Side-chain changes in a nanobody designed against MprA

The target was the response regulator MprA from Calidithermus, possibly a single domain of it.

Target sequence: MALILVVDDEASIRSFLRRTLSLYGHEVMVGETGLQAVEITAERCPDLMILDYNLPGLDGLEVLEAVARRCPSHKVLMLTGREDHEVEDRAVALGVGAFVQKPIDLNRLIALVDALLESP

Starting nanobody, numbered sequentially along the chain: QVQLQESGGGLVEAGGSLRLSCLGSGLDKGYHVEGWFRQAPGKEREFVASIFWSSGGTNYADSVKGRFTISRDNAKNTVYLQMSSLKPEDTAVYYCAGFRRHEPSVWGQGTQVTVSS

Co-folded model of the target and the binder:
Amino acid sequence: MALILVVDDEASIRSFLRRTLSLYGHEVMVGETGLQAVEITAERCPDLMILDYNLPGLDGLEVLEAVARRCPSHKVLMLTGREDHEVEDRAVALGVGAFVQKPIDLNRLIALVDALLESP
Amino acid sequence: QVQLQESGGGLVEAGGSLRLSCLGSGLDKGYHVEGWFRQAPGKEREFVASIFWSSGGTNYADSVKGRFTISRDNAKNTVYLQMSSLKPEDTAVYYCAGFRRHEPSVWGQGTQVTVSS
């Protein structure tokens, strides 16, 4: 069981991930914006953050830096719209450990979530 | 215009140490995050280490944790990669990269590191 924060501005994505990850035994928090992600993590550090690349409000880079400062042990999985080495290079430098391309493949998502939560 | 220039590469024996430097110029404000990547012949470029400009927080690839240390000297606009306990597998061209909001990433020209057995 892990505490997972899902940040995505699409309600259908938030609902899907909350339901799915809860069925796999995780506690799930949700946020719609980068500012909400920063506010939520100020109160509770997640074990894993699932973060949409295309997020309204705060720059995704600022979100990653702010959360990493407050919660140095958390892991990050990024949701992306397409394969892009530039995006991946940036994200890895910011501490992102895995990527899932939309539309979300459930089996791949769960495998990556498990892998990130098992790593030290 | 923003430019990054690596230095400090060279030939070193296994178990040895090197310090790479990445000098930033033309930058009015620091990068959001700066880091090092490397590319060995016939392989894709891989992440090595990074440091956040504002907080100083660091990230490392698993393959270099405990052996490499990234640091920054704000007065000199320079990011360092201290490499210790070098292995032949660390042989690669090392690239410095800088990432900023709403701007393309900036890459240096690369500096060769060769670790002999």

All structures and binding outcomes here were predicted by computation, and none was measured.

The first step changed the nanobody's CDR3: F to R at position 99, R to K at 101 and E to V at 103. F99 had packed against target D89, R90 and A93, R101 had formed a salt bridge with target E62, and the E103 backbone had hydrogen-bonded to target R90. Our calculations indicated that the changes strongly disfavored complex formation. No reliable pose emerged, so the cause could not be located, and the starting nanobody remained the working design.

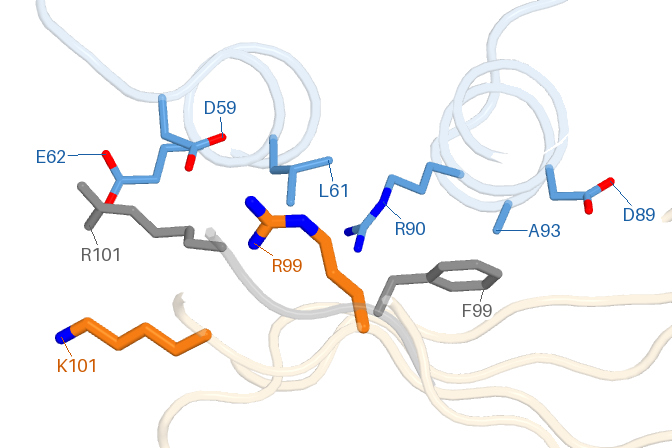
F to R at 99 and R to K at 101, overlaid on the earlier pose near target E62, D89, R90 and A93, with old side chains gray, new ones orange and target residues blue. Here and below, any dashes link polar atoms that lie close in one sampled model; the text follows the consensus of the predictions, so the two can differ.

The second step changed F to A at position 52, S to E at 55, R to L at 100 and S to I at 105. In CDR2, F52 had packed against target E65, A68 and L94, and S55 against target R69. The R100 backbone had hydrogen-bonded to target R90, while S105 had made two hydrogen bonds to target E86, one through backbone. Predicted engagement faded sharply, and the variant was dropped. It had no dependable pose, though losing the S105 hydroxyl may have contributed.

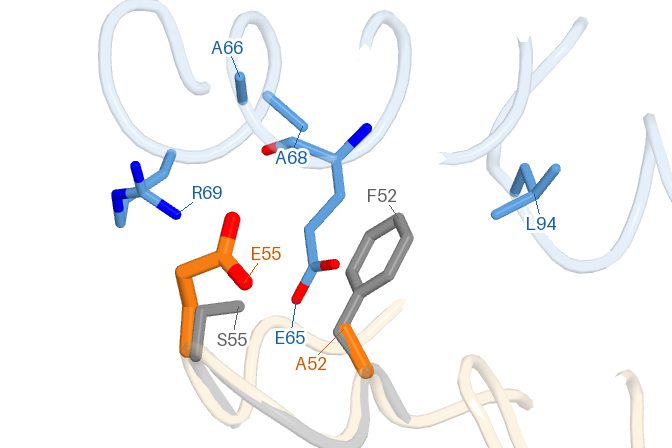
F to A at 52 and S to E at 55, overlaid near target E65, A68, R69 and L94.

The third step changed F to I at position 52, S to N at 55 and E to R at 103, residues that had met the target around E65, R69 and R90, respectively. The combination was predicted to be favorable for binding and became the working design. I52 had no stable contact, N55 only grazed target R69, and R103 kept the backbone bond to target R90. These contacts did not explain the gain, although a positive charge at 103 may suit a surface bearing target E86 and D89.

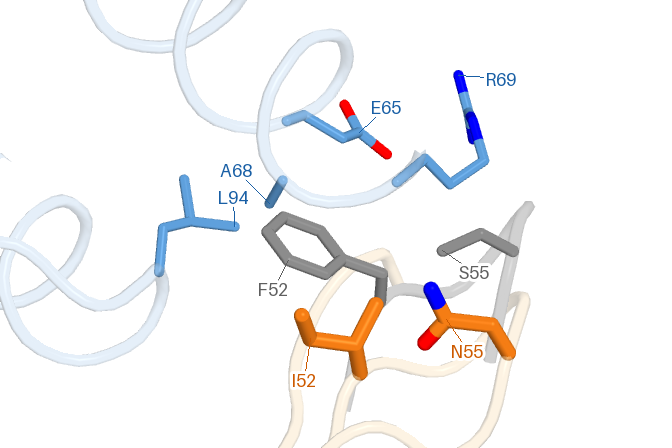
F to I at 52 and S to N at 55, with target E65, A68, R69 and L94.

The fourth step changed S to L at position 50, N to K at 55 and R to Y at 101. S50 had rested on target A93 and hydrogen-bonded to its backbone, while N55 had brushed target R69, and R101 target E62 and E65. The modelled hold on the target loosened greatly, and the working design stood. No pose could be trusted; leucine may have been a poor substitute for a small hydrogen-bond donor.

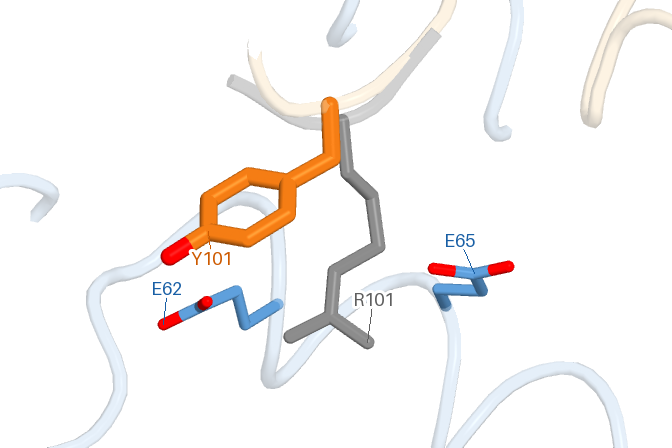
R to Y at 101, overlaid near target E62 and E65.

The fifth step changed H to F at position 32, S to T at 50, R to W at 100 and S to R at 105. H32, in CDR1, had packed against and hydrogen-bonded to target E65; the others had bonded to target A93, R90 and E86, respectively. According to the model, binding was likely much diminished, and the changes were discarded. The pose was unresolved, perhaps because four hydrogen-bonding sites were disturbed together.

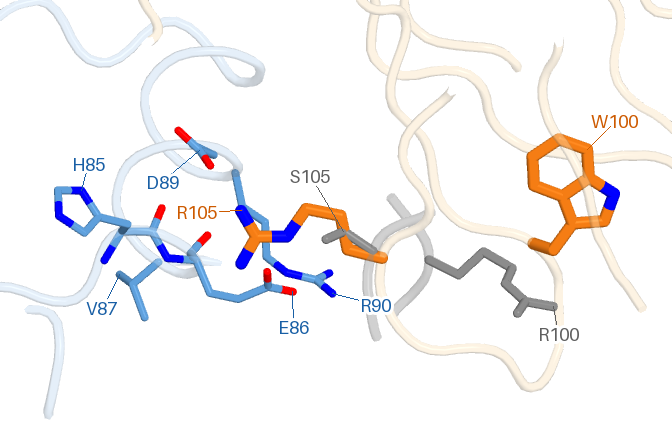
S to R at 105 and R to W at 100, overlaid near target E86, D89 and R90.

The sixth step changed V to L at position 33, F to D at 99, R to Q at 100 and S to Y at 105. V33 had packed against target A93 and L94, beside F99, while R100 and S105 had bonded to target R90 and E86. The calculations weighed heavily against complex formation, and the variant was set aside without a credible pose. Aspartate at 99 would have replaced a nonpolar ring with a charge likely to repel target D89.

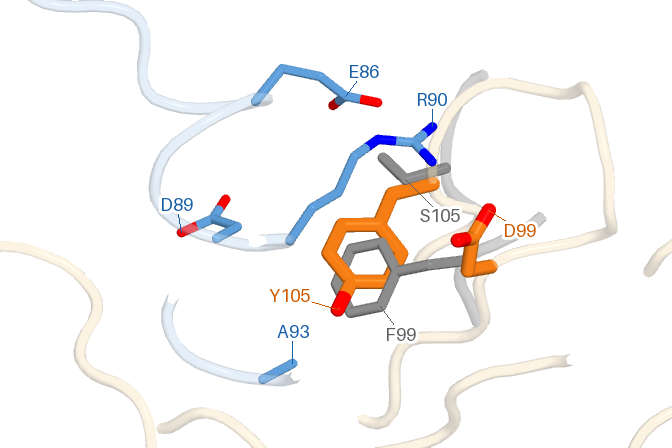
S to Y at 105 and F to D at 99, overlaid near target E86, D89, R90 and A93.

The seventh step changed S to N at position 54, R to G at both 101 and 103, and S to R at 105. S54 and R101 had touched the target lightly, whereas R103 and S105 had bonded to target R90 and E86. Engagement was expected to fade markedly, so nothing was retained. No convincing pose formed, and two glycines may have left CDR3 too flexible to present its backbone.

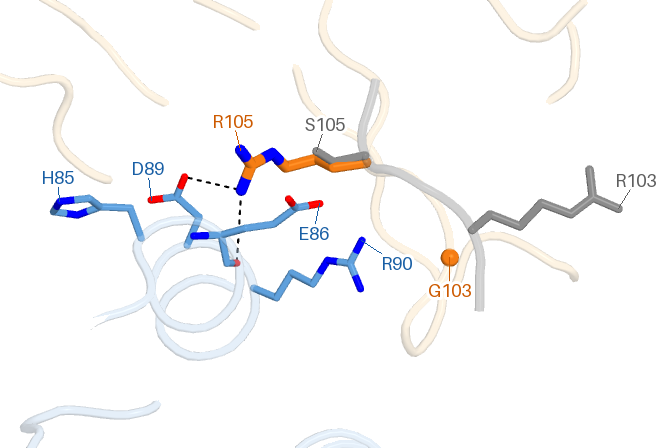
S to R at 105 and R to G at 103, with target E86, D89 and R90.

The eighth step changed F to R at position 99, H to L at 102 and S to D at 105. F99 had covered target D89, R90 and A93, while H102 and S105 had hydrogen-bonded to target E62 and E86. The set was predicted to be highly unfavorable for binding and was rejected. Its pose was uncertain, but neither leucine nor aspartate would ordinarily donate a side-chain hydrogen bond to glutamate.

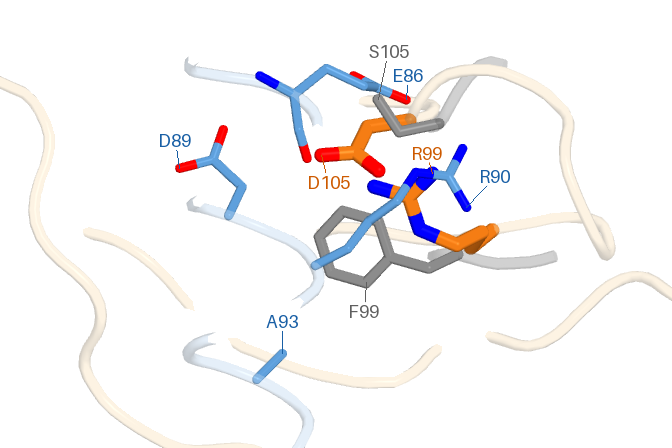
F to R at 99 and S to D at 105, overlaid near target E86, D89, R90 and A93.

The ninth step changed V to I at position 33, S to R at 54 and R to W at 101. V33 had packed against target A93 and L94, S54 had grazed target R69, and R101 had skimmed target E62 and E65. The computed hold loosened considerably, and the working design was kept.

The nanobody shifted. W101 packed against target Y53, D59, G60, M78 and L94 and bonded to the Y53 backbone, I33 added target L61, and R54 brushed target E62 and E65. Binder H32 lost its packing on target E65, and binder N59 moved its backbone partner from target A93 to V92. The new packing apparently did not compensate for displacing the original arrangement.

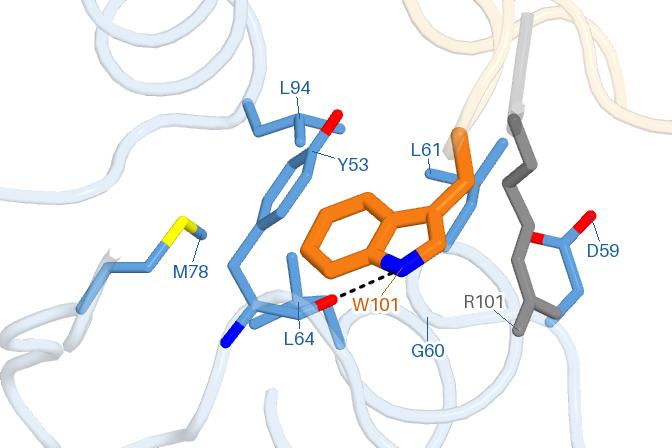
R to W at 101, with the old binder laid onto the new pose, near target Y53, D59, G60, M78 and L94.

The tenth step changed S to D at position 50, N to L at 55 and F to V at 99. S50 and F99 had both contacted target A93, and N55 had lain at the edge of target R69. The model suggested greatly diminished binding, and the variant was abandoned. With no firm pose, one could only infer that valine covered too little surface or that aspartate could not replace the serine hydroxyl.

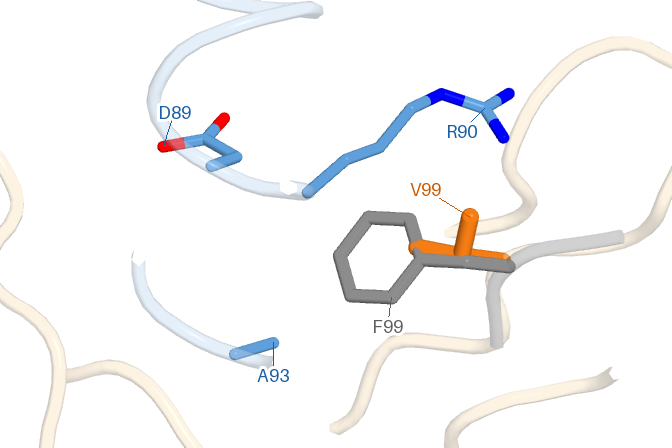
F to V at 99, overlaid near target D89, R90 and A93.

The eleventh step changed Y to F at position 31, H to N at 32 and S to G at 54. Y31 had made no lasting contact, H32 had bonded to target E65, and S54 had grazed target R69. Our calculations indicated that the changes were roughly neutral toward complex formation, and they were not adopted. N32 packed against target E65 without the hydrogen bond, while F31 and G54 made no stable contact. That bond therefore seemed dispensable in this setting.

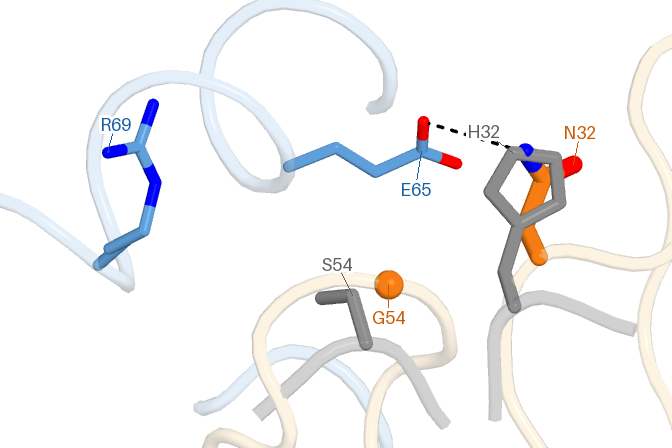
H to N at 32 and S to G at 54, with target E65 and R69.

The twelfth step changed S to G at position 54, F to S at 99 and R to Y at 100. S54 had been marginal, whereas F99 and R100 had both contacted target R90. Predicted engagement fell steeply, and the variant, which lacked a reliable pose, was dropped. Since G54 had just been tolerated, the CDR3 changes were the likelier cause.

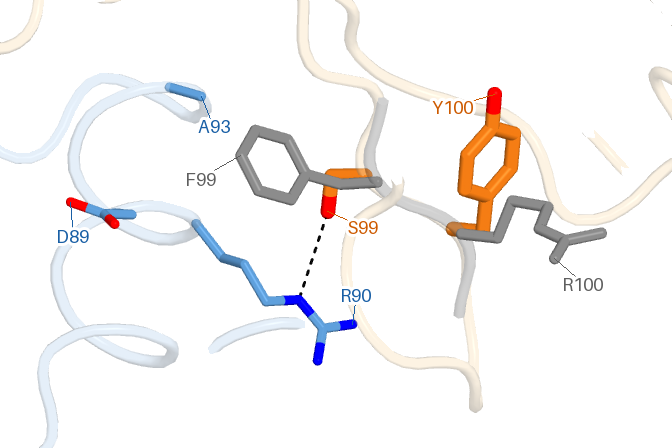
F to S at 99 and R to Y at 100, with target D89, R90 and A93.

The thirteenth step changed S to N at position 50, F to Y at 99, R to K at 101 and P to V at 104. S50 and F99 had shared target A93, R101 had skimmed target E62 and E65, and P104 had brushed target E86 and R90. The combination was computed to be very unfavorable for binding and was discarded. No pose was established; even these largely conservative changes may have upset a close fit or the loop shape set by proline.

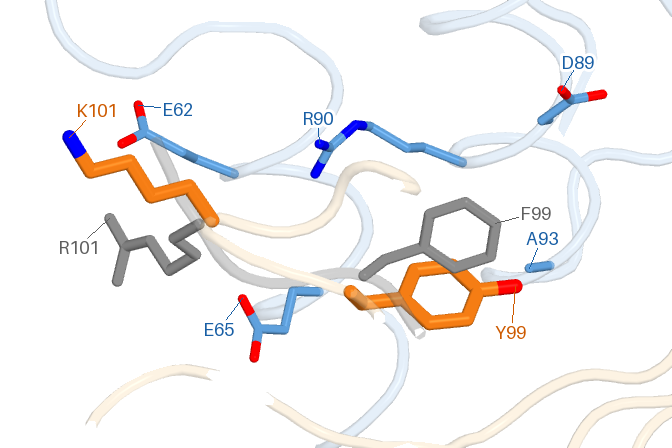
F to Y at 99 and R to K at 101, overlaid near target E62, E65, D89, R90 and A93.

The fourteenth step changed Y to F at position 31, W to L at 53, N to H at 55 and G to I at 57. Of the old residues, only N55 had touched the target, lightly, at R69. The predicted hold tightened, and all four changes entered the working design. H55 packed against target R69 and I57 against target P72, while F31 and L53 had no stable contact. Extending the CDR2 surface plausibly helped, though no change was tested alone.

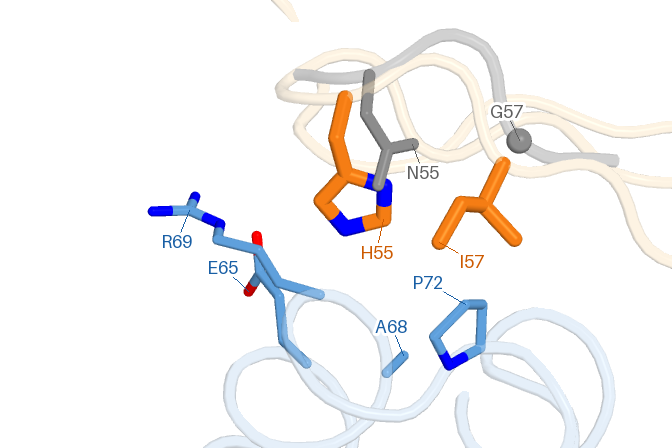
N to H at 55 and G to I at 57, with target E65, A68, R69 and P72.

The fifteenth step changed S to A at position 50, F to S at 99, R to Y at 101 and S to A at 105. S50 and F99 had contacted target A93, S105 had bonded to target E86, and R101 had by now formed a salt bridge with target E65. By the model's account, binding was likely much reduced, and the working design stood. No trustworthy pose remained, consistent with removing two hydroxyls, a ring and a charge.

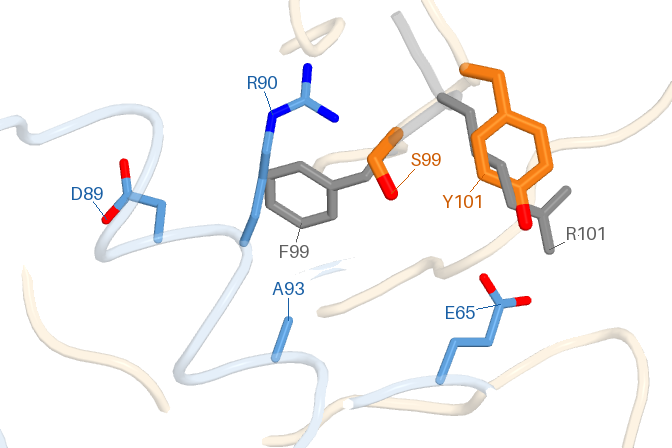
F to S at 99 and R to Y at 101, overlaid near target E65, D89, R90 and A93.

The sixteenth step changed S to A at position 54, N to I at 59, F to M at 99 and P to A at 104. S54 and P104 had made glancing contacts, N59 had hydrogen-bonded to the backbone of target A93, and F99 had packed on that residue. The calculations strongly disfavored complex formation, and nothing was kept. The pose was undetermined, but isoleucine could not have supplied the amide's hydrogen bond.

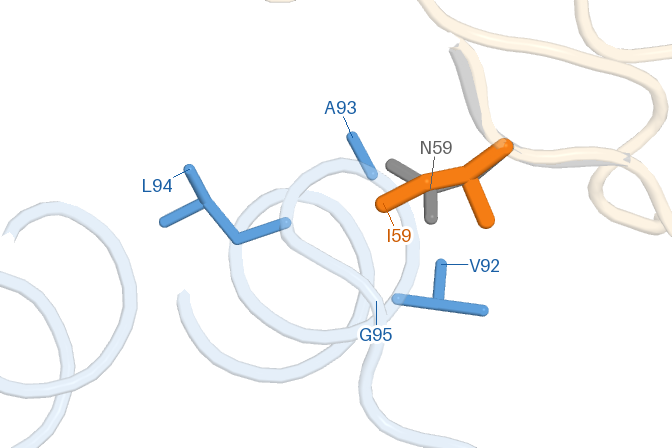
N to I at 59, overlaid near target V92, A93, L94 and G95.

The seventeenth step changed I to W at position 57, F to E at 99 and R to S at 103. I57 had packed against target P72, and F99 and R103 had contacted target R90. Modelled engagement faded severely, and the variant was rejected. It had no dependable pose; like aspartate before it, glutamate at 99 may have been repelled by target D89.

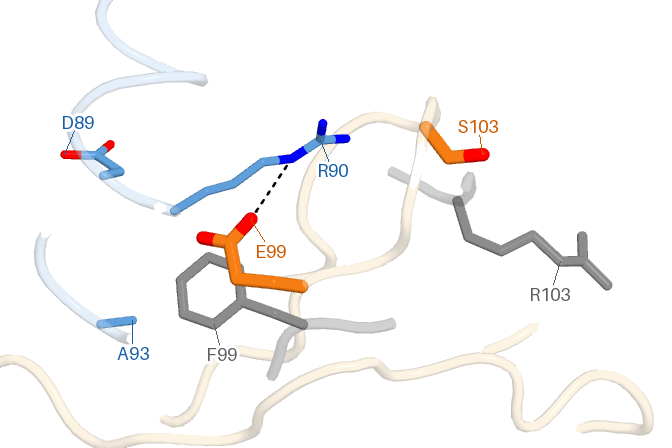
F to E at 99 and R to S at 103, with target D89, R90 and A93.

The eighteenth step changed S to W at position 50, N to I at 59 and F to M at 99, all at residues that had contacted target A93. This was predicted to be strongly unfavorable for binding and was not adopted. No credible pose formed, possibly because tryptophan crowded the site while both hydrogen bonds to the target backbone there were disrupted.

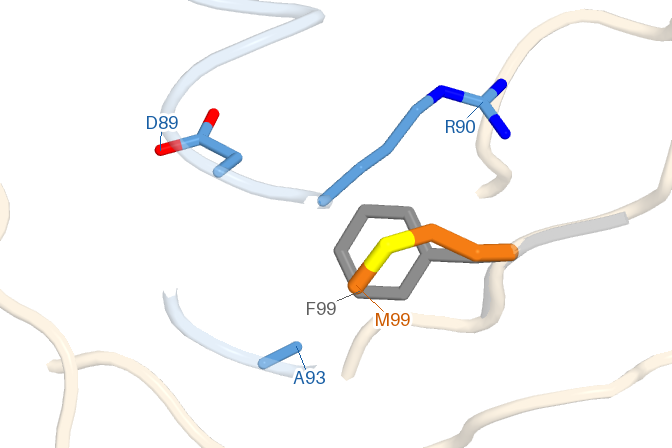
F to M at 99, overlaid near target D89, R90 and A93.

The nineteenth step changed S to T at position 50, H to S at 55, N to D at 59 and H to L at 102. S50 and N59 had bonded to the backbone of target A93, H55 had packed against target R69, and H102 had grazed target E62. The expected hold loosened greatly, leaving the working design in place. The pose was unresolved, but aspartate lacks asparagine's donor group, and threonine's extra methyl may have fitted poorly.

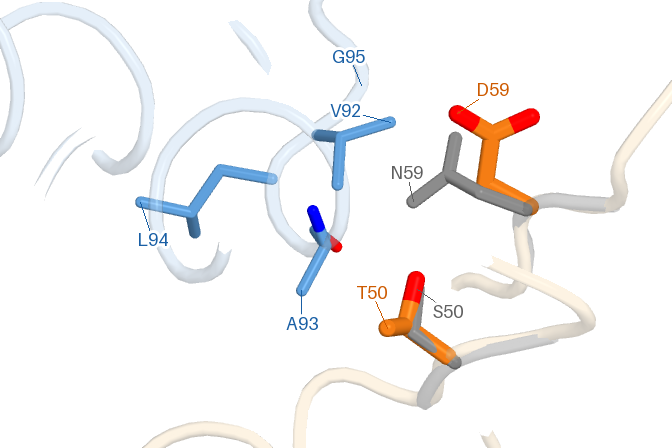
N to D at 59 and S to T at 50, overlaid near target V92, A93, L94 and G95.

The best design overall came from the fourteenth step and carried F31, I52, L53, H55, I57 and R103. It was predicted to bind far better than the start, with moderate confidence in its interface, where I52 now packed against target L94.

Final sequence: QVQLQESGGGLVEAGGSLRLSCLGSGLDKGFHVEGWFRQAPGKEREFVASIILSHGITNYADSVKGRFTISRDNAKNTVYLQMSSLKPEDTAVYYCAGFRRHRPSVWGQGTQVTVSS

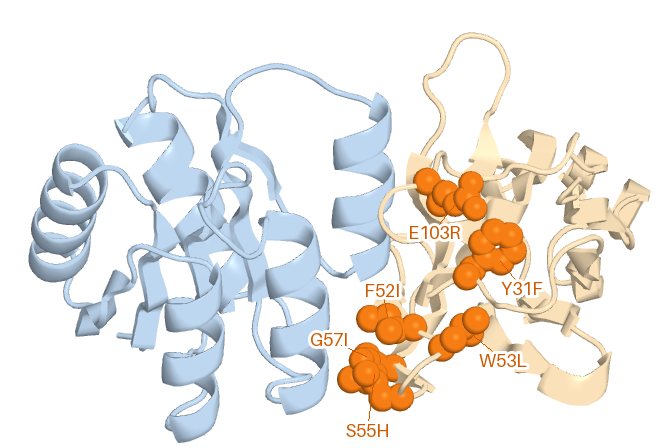
The final complex, with the target pale blue, the binder pale orange and side chains differing from the start as orange spheres.

The predictions favored a binder fitted closely to the target helix running from E86 to L94. They favored phenylalanine at binder position 99 over target D89, R90 and A93, small serine donors at 50 and 105 for target A93 and E86, and asparagine at 59 for the A93 backbone. Binder R100 and R103 held target R90 through their backbones. Every variant altering 50, 59, 99, 100, 101 or 105 fared far worse, though always with accompanying changes, so no single residue was proven essential.

Around this core, binder V33 and framework F47 supplied nonpolar packing on target A93, and untested framework residues F37, R45 and W107 surrounded target D89. Target E65 was met by binder H32, for which asparagine was tolerated, and by the positive charge of R101. The predicted gains accompanied isoleucine at 52, arginine at 103, and histidine at 55 and isoleucine at 57 against target R69 and P72. The predictions argued for avoiding charged or small residues at 99, bulk or lost hydroxyls at 50 and 105, and new packing that displaced the established pose.